# Design review: an antibody Fv against an archaeal lipoate–protein ligase

The target is a lipoate–protein ligase from Archaea; the sequence shown may be one domain of it.

Target sequence: MTRSGSVKVPDGKLVEVTLTGDERIESARVTGDFFLEPPEARAELEAALEGKPLDVDREALVEAIEAVDAQFIGFDADHLAEATMEAIA

Starting design, an antibody Fv with heavy and light chains each numbered sequentially from their first residue: VH: QVQLQQSGPELVRPGVSVKISCKGSGYTFTIPSMHWVKQSHAKSLEWIGVFYLFTGVTNYNQKFKGRATMTVDKSSSTAYMELARLTSEDSAIYYCARVVVLSPARRGLVYWGQGTSVTVSS VL: DIVLTQSPASLAVSLGQRATISCRASESVSLFGFNFLNWFQQKPGQPPKLLISAASHRVSGVPARFIGSGSGTDFSLNIHPVEEDDTAMYFCQQDVGQTFTFGGGTKLEIK

In silico complex, binder last:
Amino acid sequence: MTRSGSVKVPDGKLVEVTLTGDERIESARVTGDFFLEPPEARAELEAALEGKPLDVDREALVEAIEAVDAQFIGFDADHLAEATMEAIA
Amino acid sequence: QVQLQQSGPELVRPGVSVKISCKGSGYTFTIPSMHWVKQSHAKSLEWIGVFYLFTGVTNYNQKFKGRATMTVDKSSSTAYMELARLTSEDSAIYYCARVVVLSPARRGLVYWGQGTSVTVSS
Amino acid sequence: DIVLTQSPASLAVSLGQRATISCRASESVSLFGFNFLNWFQQKPGQPPKLLISAASHRVSGVPARFIGSGSGTDFSLNIHPVEEDDTAMYFCQQDVGQTFTFGGGTKLEIK
């Protein structure tokens, strides 16, 4: 079953998460009109969400997202964590 | 306290390979990447590439692609970089380095190993 | 690859004066108002130490006398007043391209 969530960042960027899984996030896709540098980091960001239990708390998501080796342009870890929590709910 | 400890100096003949280790301590080995950098006799710095720990994906400087191989052993918290078919131009100090989050849009190579000297002599 | 050209290759500066190091990129390292240009200091026998990220943001513990500036393709590191401890190599580095690149380095000596 596909779940989704989104956050509109103040001043204009959209962050979307689409995920699957019953007890854990089995796959995650992060999309939107933000940028990541370098582009290869999108897969790292998605992998940081994958494997998390569906009852993960927000702080654990923020910590995992912040560990990704990338420059986040137009969003931050809190925005992505919020979109992820919405998708899980 | 984060530390990166590299293997010791190598003196090798042309045409062989060298494998350099970089052992992390003072943190869990869940920080998602390890970078490698070459410093030649002219003191110039060249980025070799990055190993991303979550996916295992590598991105190499084209100059080193096909000769450099980066791997990680998660159980020992050790990253490796192997450089094949060495020539005298590969004589250099090789560093491992790790990123620290400074802000959402800023990350930097803050933690560096002590360097591994490689000398290729005929 | 983005080529970073530093100048001068070396300079000697009197204690207390100003040292200015330039870094020019072969193409812009700015994106959406962010400058992906970093500065490193390296003393003999030591690995590089990150001083400044994003052109102008000092890393924690770096003295205020280190001032980075610039945008696009033209950047500078100013050290004022210069102290004896500043004798080192200085490198610029970009992290906007697919491949990180470094400038050729500038040797700073204190007279």

Every structure and every binding outcome below was computed from modelled interfaces, not measured, so whether any of these designs really binds is unknown.

## Heavy CDR-H2 and the base of CDR-H3

The first design carried two heavy-chain mutations, T55Y in CDR-H2 and R107W in CDR-H3. Owing to T55Y and R107W together, the complex was predicted to weaken by a wide margin, and the starting design remained the working design. Heavy Thr55 had rested against target Ala43 and Glu44 and hydrogen-bonded to Glu44 through both backbone and side chain, while heavy Arg107 lay against target Ala70. The model gave no trustworthy placement for the variant. Perhaps the bulk of Tyr or the loss of Arg's positive charge was to blame, but the pair cannot say which.

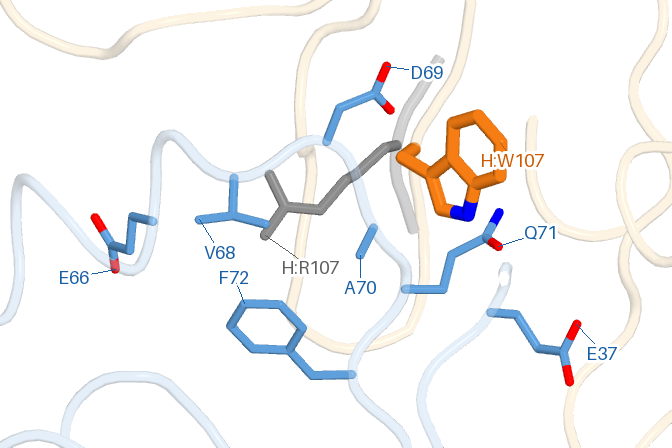
Heavy R107W laid onto the earlier design's pose, with the old side chain in gray, the new one in orange and target residues including Asp69, Ala70 and Gln71 in blue. In every panel, a dashed line is a polar contact in that particular model; the description keeps to bonds found in a majority of the models.

The next design combined V50A and F54L, both in heavy CDR-H2. It seems that V50A and F54L, when placed in the working design, were unfavorable to binding, with a large predicted loss; neither was kept. Heavy Val50 had made only slight contact with target Asp69. Heavy Phe54 did more, covering target Glu44, Ala47 and Ala48 and hydrogen-bonding to Glu44 through its backbone. No reliable pose came out for the variant. Both mutations trim hydrophobic bulk, which may be why, though their effects were not separated.

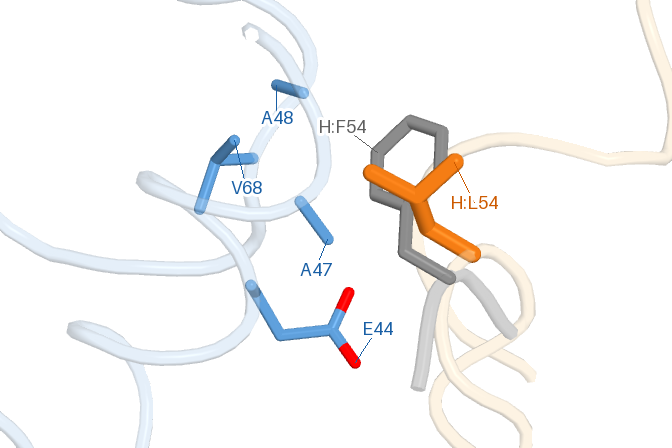
Heavy F54L, with target residues Glu44, Ala47, Ala48 and Val68.

## Heavy CDR-H3 and CDR-H1

V101N changed a single residue in heavy CDR-H3. V101N was predicted to improve binding, plainly, and it was carried forward into the working design. Heavy Val101 had only grazed target Glu66. In its place, the side chain of heavy Asn101 hydrogen-bonded to the backbone of target Glu66 and Val68. The likely reason is polarity: Asn can hydrogen-bond to exposed backbone through its side chain, and Val cannot.

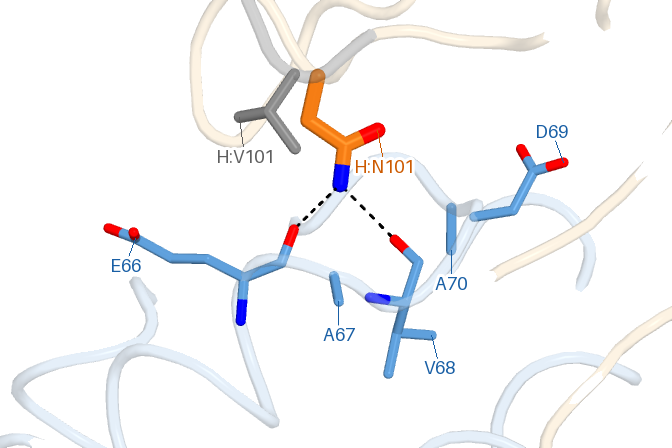
Heavy V101N, with target residues Glu66, Ala67, Val68, Asp69 and Ala70.

Another design joined S33E in heavy CDR-H1 to P104F in heavy CDR-H3. The S33E and P104F variant of the binder lost affinity in the prediction, by a large amount, and was set aside. Heavy Ser33 had hydrogen-bonded to target Asp69 and sat against it; heavy Pro104 had shared a backbone hydrogen bond with target Phe72 and touched Asp76. The variant's pose could not be trusted. A negatively charged Glu beside Asp69 would be expected to repel it, but P104F may have contributed as well.

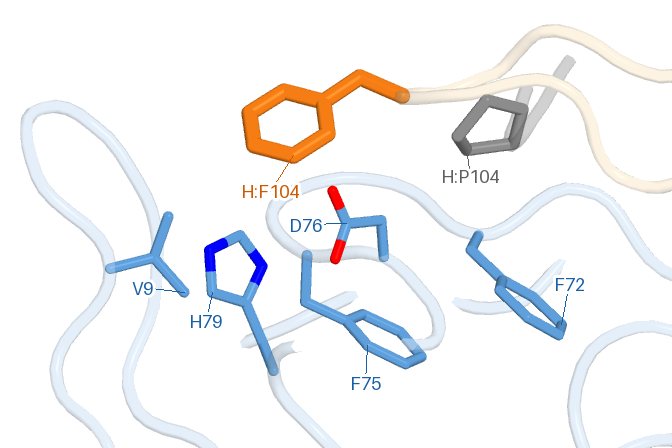
Heavy P104F, with target residues Val9, Phe72, Phe75, Asp76 and His79.

## Light CDR-L1 and heavy CDR-H2

F36R altered one residue in light CDR-L1. Looking at F36R, the predicted binding verdict was strongly unfavorable, and the working design stood. Light Phe36 had lain against target Glu37 and Gln71; light Arg36 kept only the Gln71 contact. Heavy Asn101 gained hydrogen bonds to target Glu66 and Ala70, while heavy Pro104 lost its hydrogen bond to Phe72 and its contact with Asp76. Arg lacks the aromatic ring of Phe, which may matter here, and no salt bridge to Glu37 appeared in compensation.

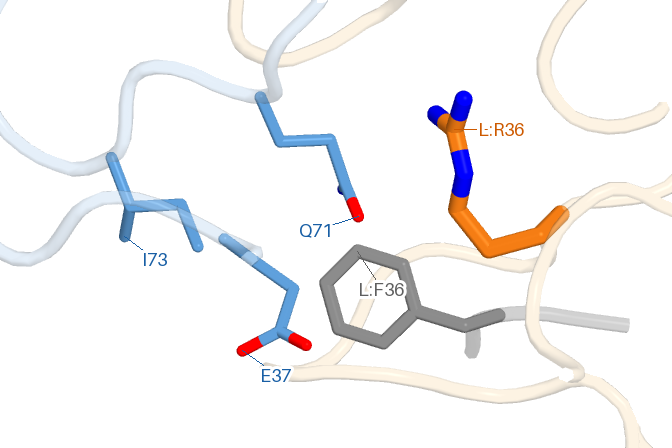
Light F36R, with target residues Glu37, Gln71 and Ile73.

Two heavy-chain mutations came next, Y52D in CDR-H2 and V99I in CDR-H3. The verdict on Y52D with V99I was reduced binding, a large predicted drop, and neither was retained. Heavy Tyr52 had rested against target Glu44 and Asp69; Asp52 instead put a negative charge close to Glu44. Heavy Ile99 kept the contact with Asp69 that Val99 had made. The pose shifted, and heavy Thr55 lost its backbone hydrogen bond to Glu44. Repulsion between like charges is a plausible cause, although V99I was never tested apart from Y52D.

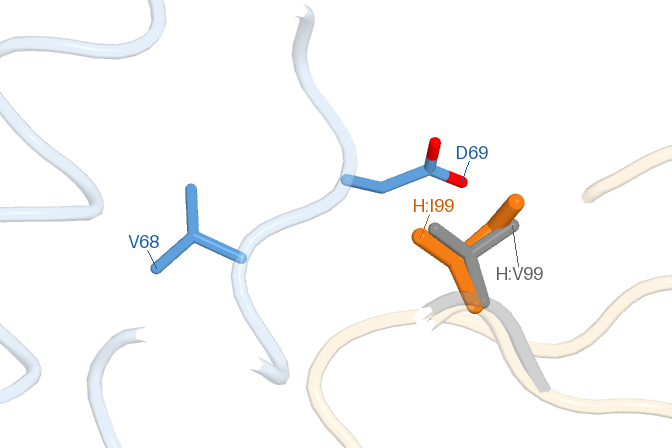
Heavy V99I, with the old binder laid onto the new pose and target residues Val68 and Asp69.

## Heavy CDR-H3 and light CDR-L1

The following design placed L102R and P104Q together in heavy CDR-H3. Owing to L102R and P104Q, the complex was predicted to strengthen, a plain gain, and both joined the working design. Heavy Leu102 had held no steady contact with the target, whereas Arg102 formed a salt bridge with target Glu66. Heavy Pro104 gave up its backbone hydrogen bond with Phe72 and its contact with Asp76, but the Gln104 side chain hydrogen-bonded to the backbone of Gly74. The pose shifted too, and heavy Asn101 gained hydrogen bonds to Glu66 and Ala70. The new charge pairing probably helped, but the two mutations share the credit.

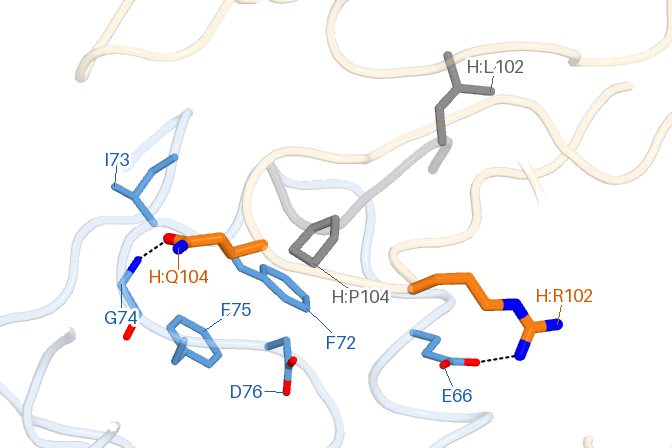
Heavy P104Q and L102R, with target residues Glu66, Phe72, Ile73, Gly74, Phe75 and Asp76.

F36Y returned to light CDR-L1. It seems that F36Y, when placed in the working design, was unfavorable to binding, with a large predicted loss, and Phe36 stayed. Both the old Phe and the new Tyr lay against target Gln71. The only other change noted was that heavy Pro32 lost its contact with target Val68. Tyr adds a polar hydroxyl to the ring, but the contacts do not explain so large a fall.

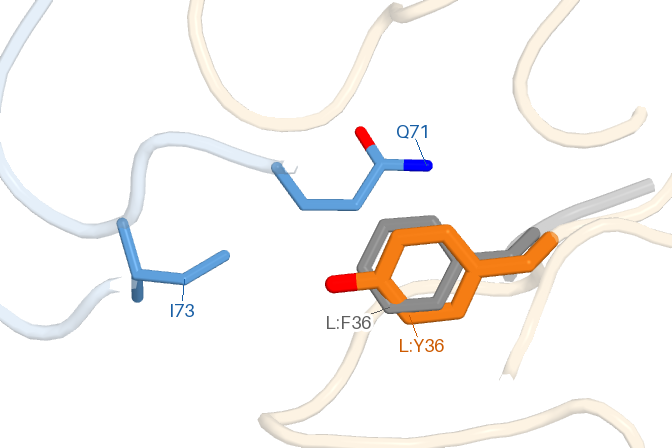
Light F36Y, with target residues Gln71 and Ile73.

R107K in heavy CDR-H3 was then paired with L31F in light CDR-L1. R107K and L31F together were predicted to weaken binding considerably, and neither was adopted. Heavy Lys107 reproduced what Arg107 had done: a salt bridge with target Asp69, a backbone hydrogen bond to Gln71, and contact with Asp69, Ala70 and Gln71. Light Leu31 had lain against Glu37, while Phe31 only brushed Ile73. Elsewhere, hydrogen bonds from heavy Gln104 to Gly74, heavy Ala105 to Phe72 and light Asp95 to Gln71 disappeared. Those losses may account for the drop, but the pair does not show which mutation caused them.

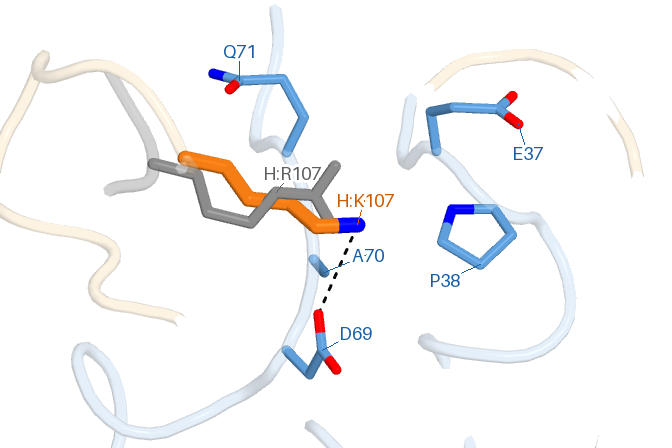
Heavy R107K, with target residues Glu37, Pro38, Asp69, Ala70 and Gln71.

N101G replaced the Asn now at heavy position 101. The N101G variant of the binder lost affinity in the prediction, again by a large amount, and Asn101 was kept. Heavy Asn101 had shared a backbone hydrogen bond with target Glu66, touched Glu66 and Phe72, and used its side chain to hydrogen-bond to the backbone of Val68 and Ala70. Gly101 retained only a slight contact with Glu66. With no side chain, Gly could not make those side-chain hydrogen bonds, which probably explains much of the loss.

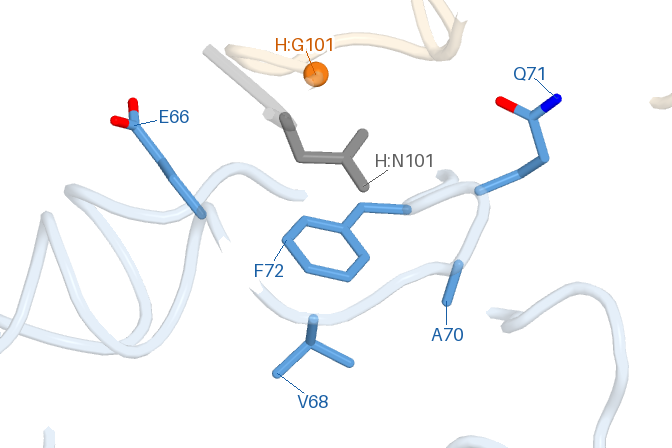
Heavy N101G, with target residues Glu66, Val68, Ala70, Gln71 and Phe72.

Two Phe residues of light CDR-L1 were changed at once, F32Y and F36Y. Looking at F32Y and F36Y, the predicted binding verdict was strongly unfavorable, and the working design was unchanged. Light Tyr32 still lay against target Phe35 and Ile73, and Tyr36 against Gln71. What disappeared were hydrogen bonds to Gln71 from the backbone of heavy Arg107 and from light Asp95. F36Y alone had already brought a large loss in this same working design, so it may well account for this one; the pair leaves F32Y unresolved.

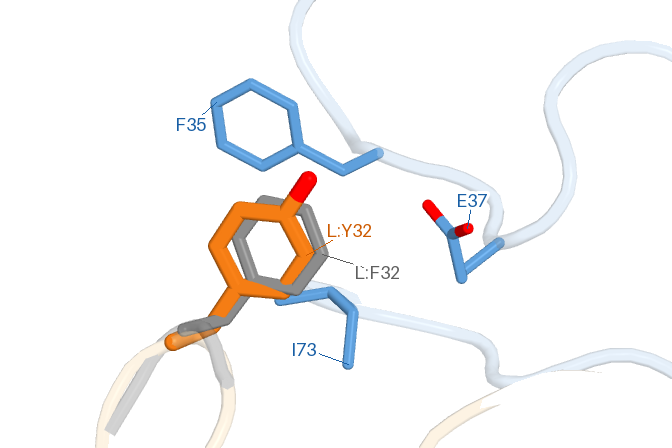
Light F32Y, with target residues Phe35, Glu37 and Ile73.

## Heavy CDR-H1 and the tip of CDR-H3

Heavy CDR-H1 received Y27F and S33A together. The verdict on Y27F with S33A was essentially unchanged predicted binding, so the working design was not replaced. Heavy Tyr27 had touched target Ala60, while Phe27 only skimmed Glu63. Heavy Ser33 had hydrogen-bonded to Asp69, a bond Ala33 cannot make. New hydrogen bonds from heavy Thr28 to Glu63 and heavy Tyr52 to Asp69 may have offset that loss.

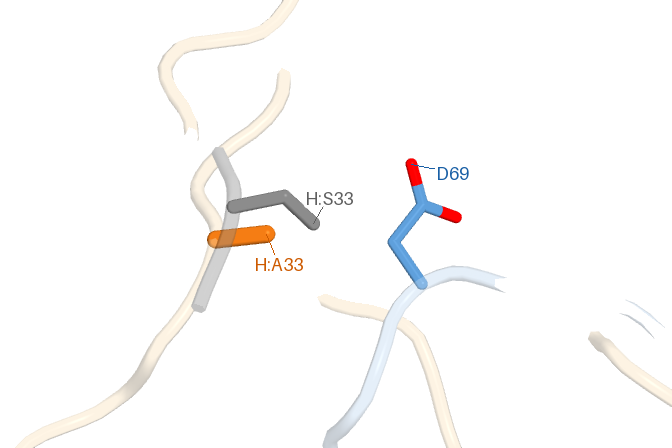
Heavy S33A, with target residue Asp69.

N101D and R106K were introduced together in heavy CDR-H3. Owing to N101D and R106K, the complex was predicted to weaken greatly, and both were dropped. Heavy Asn101 had supplied the hydrogen bonds to target Glu66, Val68 and Ala70 described above; heavy Arg106 had only slight contact with Gln71. The variant had no dependable pose. Asp may have been repelled by nearby Glu66, though the effect of R106K was not isolated.

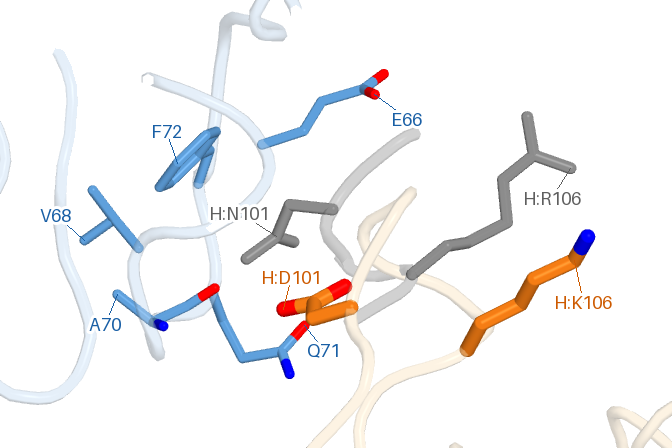
Heavy N101D and R106K, with target residues Glu66, Val68, Ala70, Gln71 and Phe72.

S103G was a single mutation at the tip of heavy CDR-H3. It seems that S103G, when placed in the working design, was favorable to binding, a plain predicted gain, and it was carried forward. Ser103 and Gly103 alike made only slight contact with target Asp76. Heavy Thr28 gained a hydrogen bond to Glu63, some distance along the chain. Gly is smaller and more flexible, which might have eased the loop, but the contacts give little direct support for that.

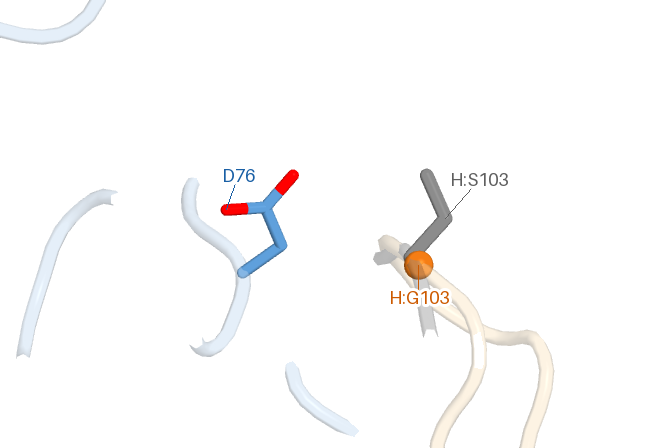
Heavy S103G, with target residue Asp76.

## Light CDR-L1 and heavy CDR-H2 revisited

F32Y was then tried by itself in light CDR-L1. F32Y had virtually no predicted effect on binding, and Phe32 was retained. Tyr32 kept the contacts with target Phe35 and Ile73 and added a hydrogen bond to Glu37, while heavy Pro32 lost its contact with Val68. The added hydroxyl plausibly made the new bond possible, with no net benefit.

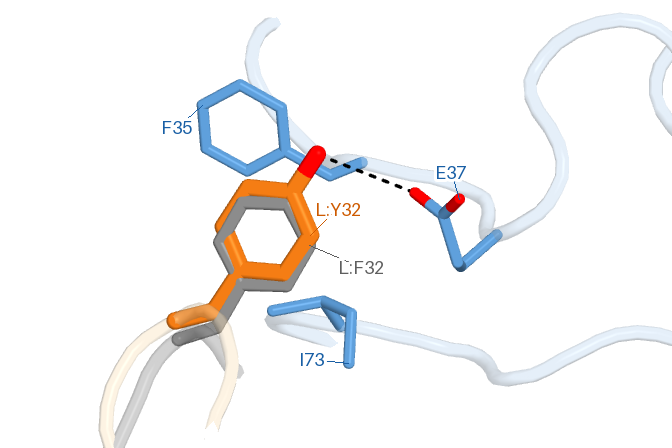
Light F32Y, with target residues Phe35, Glu37 and Ile73.

Another pair joined Y52N in heavy CDR-H2 to L31F in light CDR-L1. The Y52N and L31F variant of the binder gained affinity in the prediction, plainly, and both mutations entered the working design. Heavy Tyr52 had lain against target Glu44 and Asp69; Asn52 hydrogen-bonded to Glu44. Light Leu31 gave up its contact with Glu37, and Phe31 found no steady one. Heavy Arg102 gained a salt bridge with Glu66, while heavy Thr55 lost its backbone hydrogen bond to Glu44. Asn is polar but uncharged, so it can approach Glu44 without the repulsion expected of Asp. L31F was not isolated.

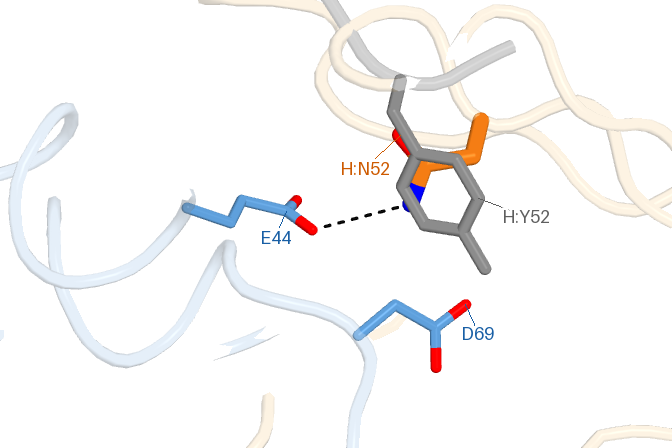
Heavy Y52N, with target residues Glu44 and Asp69.

That last working design was the overall best, predicted to bind far better than the start. It carries heavy Y52N, V101N, L102R, S103G and P104Q, and light L31F.

Final design: VH: QVQLQQSGPELVRPGVSVKISCKGSGYTFTIPSMHWVKQSHAKSLEWIGVFNLFTGVTNYNQKFKGRATMTVDKSSSTAYMELARLTSEDSAIYYCARVVNRGQARRGLVYWGQGTSVTVSS VL: DIVLTQSPASLAVSLGQRATISCRASESVSFFGFNFLNWFQQKPGQPPKLLISAASHRVSGVPARFIGSGSGTDFSLNIHPVEEDDTAMYFCQQDVGQTFTFGGGTKLEIK

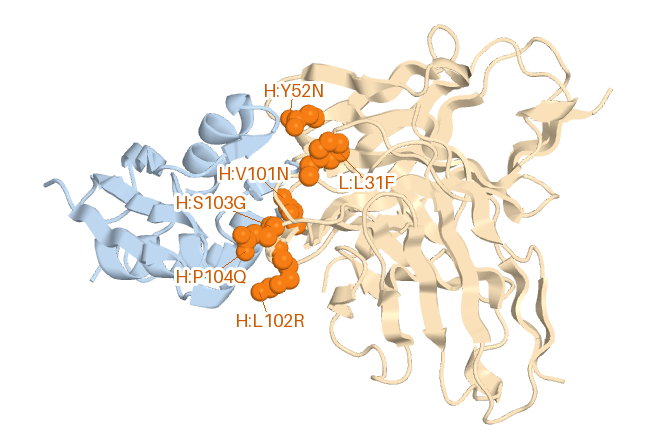
The whole final complex, with the target in pale blue, the binder in pale orange and the side chains that differ from the start shown as orange spheres.

## What this target wants from a binder

The predictions favor a heavy CDR-H3 that combines positive charge with polar side chains. The target offers acidic residues there, and in the final model heavy Arg102 pairs with Glu66 and Asp78, Arg106 with Asp76, and Arg107 with Asp69. Asn at heavy 101 has the clearest support: it gained over Val, and Gly lost heavily. Gln at 104 arrived with Arg102, so their shares are unknown. Gly at 103 was favored for reasons the contacts do not show. Arg107 is the cautious choice, since Trp and Lys there both appeared in losing pairs.

At heavy 52, an uncharged polar residue such as Asn appears to suit Glu44. Phe54 and Thr55 are best left alone, though their replacements were tested only in pairs. Heavy 33 should stay small: Ser hydrogen-bonds to Asp69, and Ala was tolerated alongside Y27F.

In the light chain, Phe36 should be kept, because Arg and Tyr each cost much on their own. Position 32 accepts Phe or Tyr. Phe at 31 appeared in both a losing and a winning pair, so it supports no firm rule.

Above all, avoid adding negative charge opposite the target's acidic residues. Glu at heavy 33 and Asp at heavy 52 or 101 all coincided with large predicted losses, though each came with a second mutation.